Interviewer: A glycine, with no side chain at all, sits next to last in our target, a tetratricopeptide repeat-containing protein from Micromonospora haikouensis. The binder is a nanobody, numbered sequentially along its chain.

The target sequence is: MYLNRTLRLVPTTKVRDRATYVIRRASAQAQLGEADHAASLLAEAIPLIREAPSERNLRRVVRARQRLPFTKIDPRARALDAQLATLGA

The starting nanobody is: EVQLVESGGGLVQPGGSLRLSCAASGGISETDATGWFRQAPGKEREFVAAILWFLQATAYADSVKGRFTISADNSKNTAYLQMNSLKPEDTAVYYCAKRSLFRPADWGQGTLVTVSS

Predicted starting complex, target first:
Amino acid sequence: MYLNRTLRLVPTTKVRDRATYVIRRASAQAQLGEADHAASLLAEAIPLIREAPSERNLRRVVRARQRLPFTKIDPRARALDAQLATLGA
Amino acid sequence: EVQLVESGGGLVQPGGSLRLSCAASGGISETDATGWFRQAPGKEREFVAAILWFLQATAYADSVKGRFTISADNSKNTAYLQMNSLKPEDTAVYYCAKRSLFRPADWGQGTLVTVSS
Repeated sequence: MYLNRTLRLVPTTKVRDRATYVIRRASAQAQLGEADHAASLLAEAIPLIREAPSERNLRRVVRARQRLPFTKIDPRARALDAQLATLGA
Repeated sequence: EVQLVESGGGLVQPGGSLRLSCAASGGISETDATGWFRQAPGKEREFVAAILWFLQATAYADSVKGRFTISADNSKNTAYLQMNSLKPEDTAVYYCAKRSLFRPADWGQGTLVTVSS
């Protein structure tokens, strides 16, 4: 909605800040037990990290993913984990 | 800095198996990944598989899914590529790389895999 329109116009430095915001939201959702919402937010963060790389944001995504209660075979985890593996490669 | 030592290449018949190793010197951070790439004669280097060390998160090229398995042993700082059901099309020099979004990749020397009758 309003937030999505703002994202389309954000410069590269603001893309990094946007990634930080999305990842912090994901972490908050994970702490509230909203694992599916958290995973969705982490998936949204990955293209932002790819566009505006930040070691701090990558660490935040990895740590937030570790908190999620998904097994490695869970489809939600497999898709996210494949994207994370290619970011580091 | 980081040095990568590859091993395990060789000659194998179609349908056979090989296990490649990539030993890394130095520390492993929570965001470190190891990737395997390959280059056949006359072709560009292509992605094969990657693993993010701490999560054990993996990704594979479509051409190798179901046949190849990447793994990592953090206690030995070593990544492995188990290659099963090998085909002549898998013939290539296989390179491991320790990659970061924030600096150029560190590459191994390459190990030749030949799949031939």

Designer: That glycine, G88, borders a mostly helical site mixing leucines with charged residues. All structures and binding effects here are a model's informed guesses, not measurements.

Interviewer: In the binder's CDR1, T31 touches target L58 and R59. Does T31->I make the association less stable?

Designer: No, predicted stability is about the same. Isoleucine also reaches target E55, to no evident benefit, so the starting design stays.

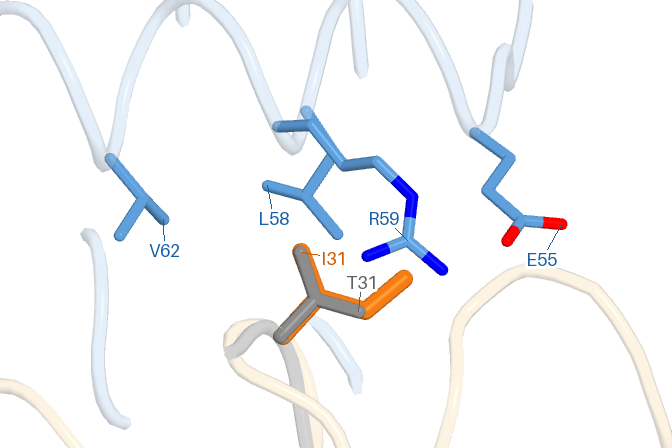
T31->I beside target E55, L58, R59 and V62, with the old side chain gray, the new orange and target residues blue. Throughout, dashed lines are the polar contacts of just the one model drawn; the text goes by what most predictions agree on, which may be fewer bonds.

Interviewer: A33, also in CDR1, rests against target G88. What is the expected outcome of A33->T?

Designer: Probably improved binding, making this the best design so far. Threonine meets target A85 instead, and may fill a little spare room.

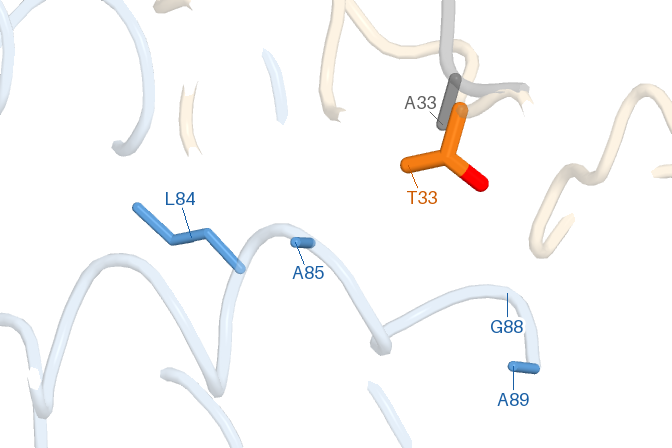
A33->T with target L84, A85, G88 and A89.

Interviewer: CDR3's L101 touches target I49, P53 and L87. Is the L101->A mutant going to bind worse?

Designer: No, far better in the prediction, and we keep it. Alanine contacts target E55, while binder T33 shifts from A85 to the target's G88 and A89. Removing bulk seems to let the nanobody settle differently.

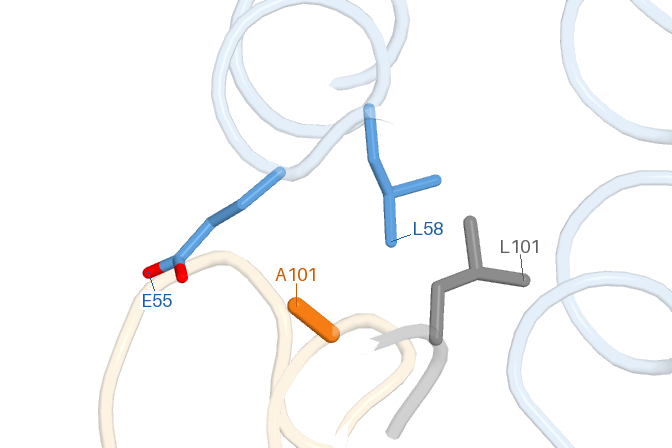
L101->A near target E55 and L58, with the old binder overlaid on the new pose.

Interviewer: A101 and its CDR3 neighbor R103 both meet target E55, the arginine through a salt bridge. Does A101->W/R103->M destabilize the complex?

Designer: Yes, the modelled association is much less stable, so both edits are dropped. Tryptophan reaches target I49, L58, L87 and G88, while methionine finds no lasting partner. Crowding is plausible, but this mutant cannot apportion blame.

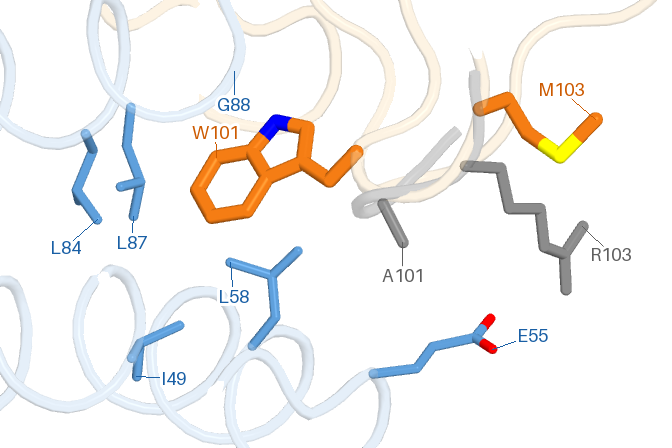
A101->W/R103->M with target I49, E55, L58, L84, L87 and G88.

Interviewer: What is expected from R103->S alone, at that same bridge to target E55?

Designer: Probably unchanged binding, and arginine stays. Serine loses the contact, while binder R99 gains hydrogen bonds to the target backbone at L87 and G88. The bridge looks dispensable, which points toward tryptophan as the previous mutant's problem.

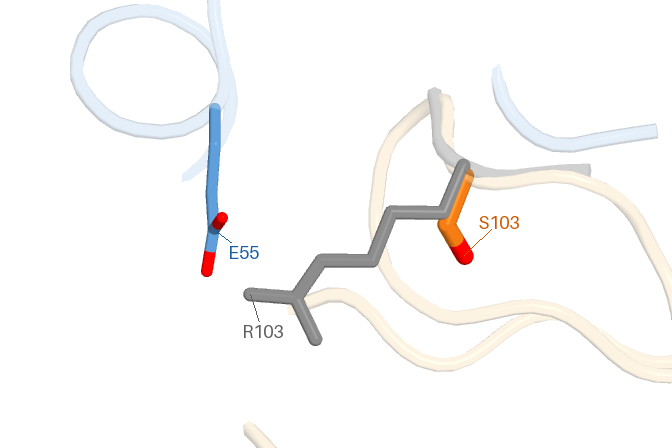
R103->S near target E55.

Interviewer: CDR1's E30 forms salt bridges with target R59 and R63. Will the E30->G mutant bind worse?

Designer: Yes, it is predicted to, so we keep glutamate. Glycine makes no stable contact, presumably leaving those arginines without a countercharge, and it may also loosen the loop.

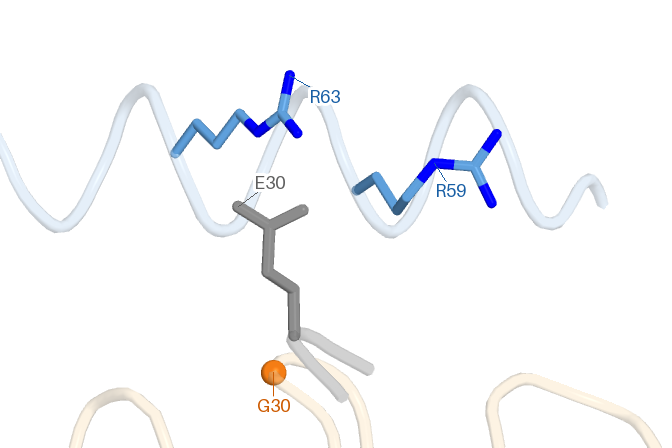
E30->G facing target R59 and R63.

Interviewer: In CDR2, L55 lies against target V62, R65 and Q66, and its backbone hydrogen-bonds to target K72. Does L55->I weaken the association?

Designer: No, computed stability barely changes, and leucine remains. Isoleucine retains only target R65 and Q66, but a similarly sized hydrophobic group apparently serves.

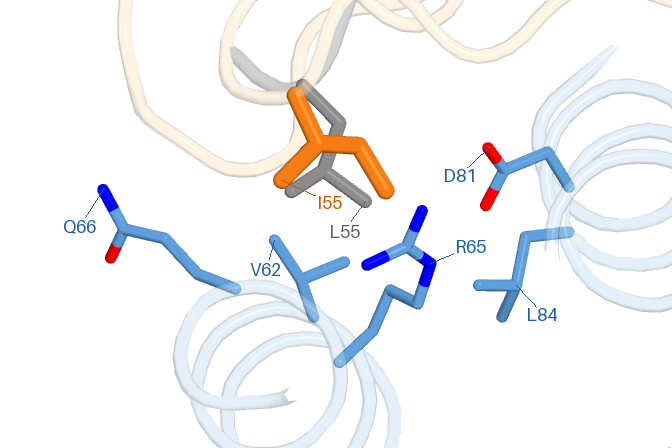
L55->I with target V62, R65, Q66, D81 and L84.

Interviewer: Nearby, the binder's A57 touches target D81. What should we expect of A57->K?

Designer: Probably greatly diminished binding, so it is discarded. Lysine forms a salt bridge with D81 but also approaches the positive target R65, and binder T33 loses its contacts with the target's end. Repulsion and bulk likely outweigh the new pairing.

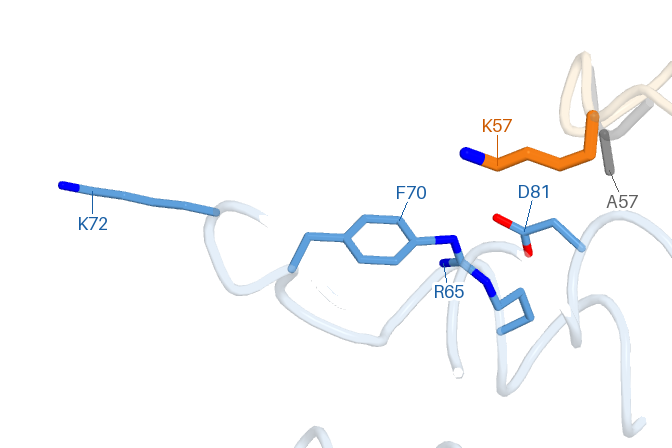
A57->K among target R65, F70, K72 and D81.

Interviewer: F54, in the same loop, covers target V62 and Q66. Is F54->G going to bind worse?

Designer: No, better by prediction, and it becomes the best design so far. The ring's contacts vanish, and the glycine backbone hydrogen-bonds to target Q66. A smaller, more flexible residue may permit that approach.

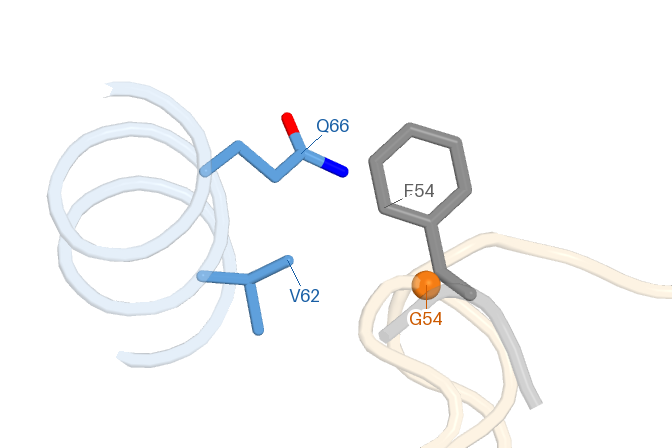
F54->G beside target V62 and Q66.

Interviewer: Binder A101 still touches target E55. Does restoring leucine with A101->L make the complex less stable?

Designer: Yes, far less in the model, so alanine stays. Leucine contacts target P53, L58 and L87, while binder F102 loses target I49, L58 and L87. A large residue here seems to displace its neighbor from that hydrophobic patch.

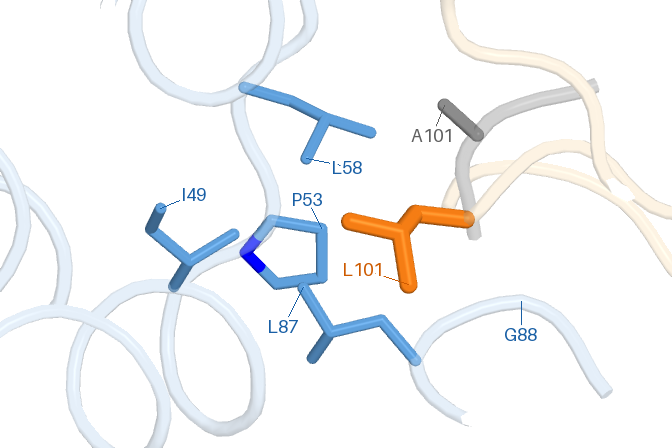
A101->L with target I49, P53, L58, L87 and G88, the old binder overlaid on the new pose.

Interviewer: CDR3's R99 hydrogen-bonds to the backbone of target G88. What is the expected result of R99->W?

Designer: Probably diminished binding, and we retain arginine. Tryptophan bonds to the target's L87 backbone and leans on G88 and A89, but binder T33, A101 and F102 each give up a contact. Flexible, positive arginine may better suit the exposed carbonyls at a helix end.

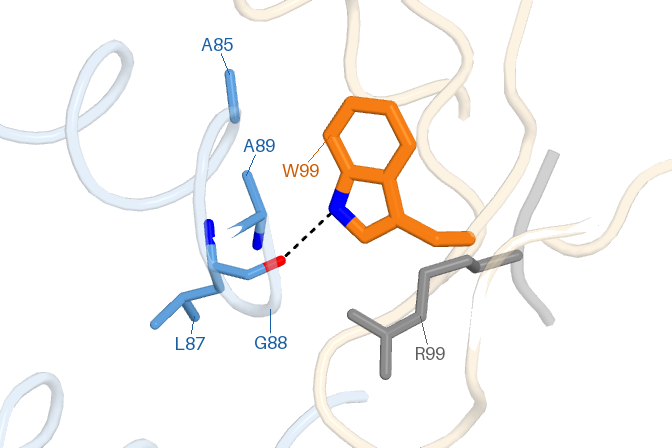
R99->W with target A85, L87, G88 and A89.

Interviewer: Binder T33 sits against target G88. Will the T33->M mutant bind worse?

Designer: Yes, the prediction is worse, so threonine stays. Methionine touches target L87 as well as G88, but is probably too long for a spot so near the target backbone.

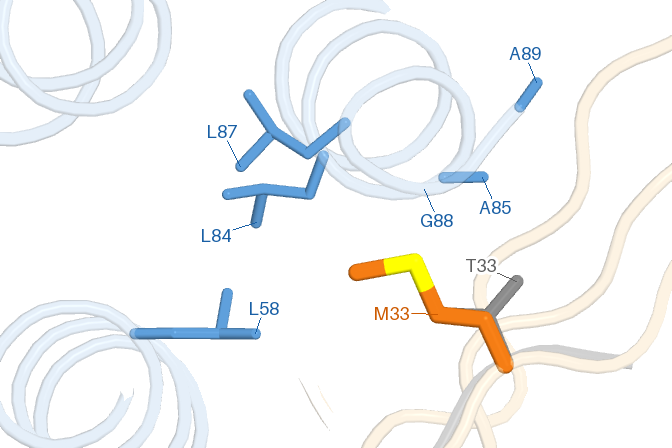
T33->M with target L58, L84, A85, L87, G88 and A89.

Interviewer: Binder L55 contacts target V62, R65 and Q66. Does L55->F destabilize the association?

Designer: Yes, the predicted loss is large, and the edit is dropped. Phenylalanine keeps those partners and adds target D81 and L84, so contacts alone don't explain it. Perhaps the space accepts leucine or isoleucine but not a rigid ring.

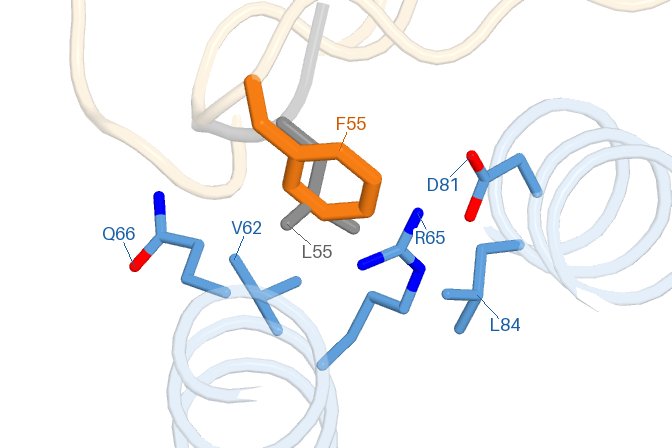
L55->F with target V62, R65, Q66, D81 and L84.

Interviewer: Binder T33 meets target G88, while CDR2's T58 only grazes target D81, A82 and A85. What is expected of T33->I/T58->F?

Designer: Probably much weaker binding, so neither is kept. Isoleucine just brushes target L84, A85, L87 and G88, and phenylalanine remains as marginal as the threonine it replaces. Both add bulk without close packing, and either could be responsible.

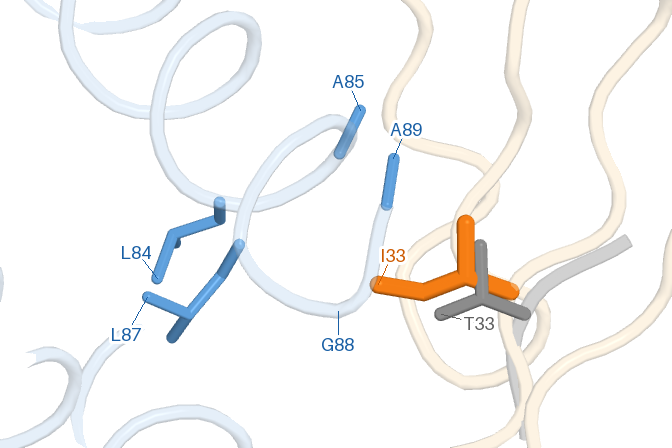
T33->I with target L84, A85, L87, G88 and A89.

Interviewer: Binder T31 touches target L58 and R59, and CDR3's A105 has no regular partner. Is T31->I/A105->F going to bind worse?

Designer: No, it is predicted to bind better, and both edits go forward. Isoleucine again adds target E55, and phenylalanine reaches target A89. T31->I alone made little difference earlier, which suggests the ring helps, but the background has changed and A105->F is never seen alone.

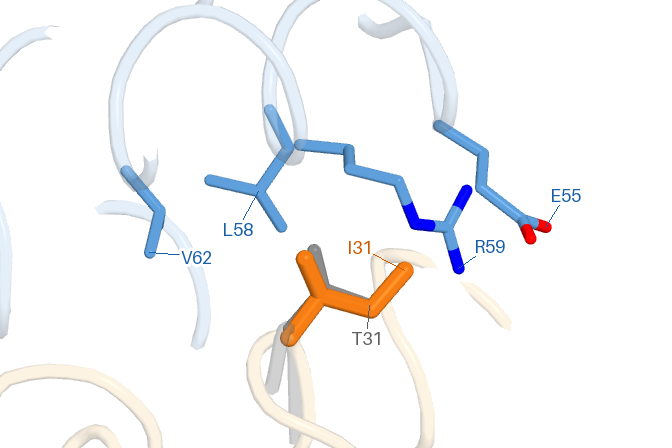
T31->I with target E55, L58, R59 and V62.

Interviewer: CDR2's L52 rests on target L84. Does L52->R make the association less stable?

Designer: Yes, much less stable as modelled, so leucine stays. Arginine hydrogen-bonds to the target backbone at L84 and L87, while binder T33 loses target G88. Those bonds probably cannot repay putting a charge into a hydrophobic contact.

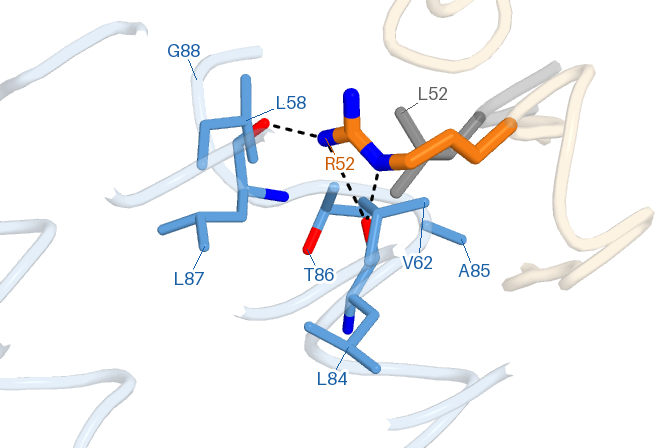
L52->R with target L58, V62, L84, A85, T86, L87 and G88.

Interviewer: Which design comes out best overall?

Designer: The one carrying T31->I/A33->T/F54->G/L101->A/A105->F. It is predicted to bind far better than the start, with a confidently modelled interface.

Its sequence is: EVQLVESGGGLVQPGGSLRLSCAASGGISEIDTTGWFRQAPGKEREFVAAILWGLQATAYADSVKGRFTISADNSKNTAYLQMNSLKPEDTAVYYCAKRSAFRPFDWGQGTLVTVSS

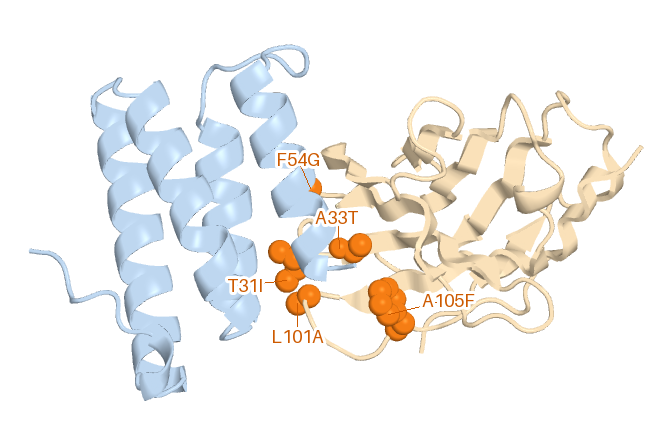
The final complex, with the target pale blue, the binder pale orange and side chains that differ from the start as orange spheres.

Interviewer: What does this target want from a binder?

Designer: The predictions favor an acidic E30 facing target R59 and R63, leucine at 52 against target L84, and a medium aliphatic residue at 55 against target R65 and Q66. At the target's end they favor R99 bonding to the G88 backbone, compact threonine at 33 and possibly phenylalanine at 105. Binder F102 covers target I49, P53, S54 and L58, although no edit tests it.

They also favor leaving room: alanine at 101 and 57, and glycine at 54 for its backbone bond to target Q66. Positions 31 and 103 appear more forgiving. The predictions argue against bulk at 101, a long side chain at 33, a ring at 55 or 99, and a long, positive residue at 52 or 57, even when these offer new contacts.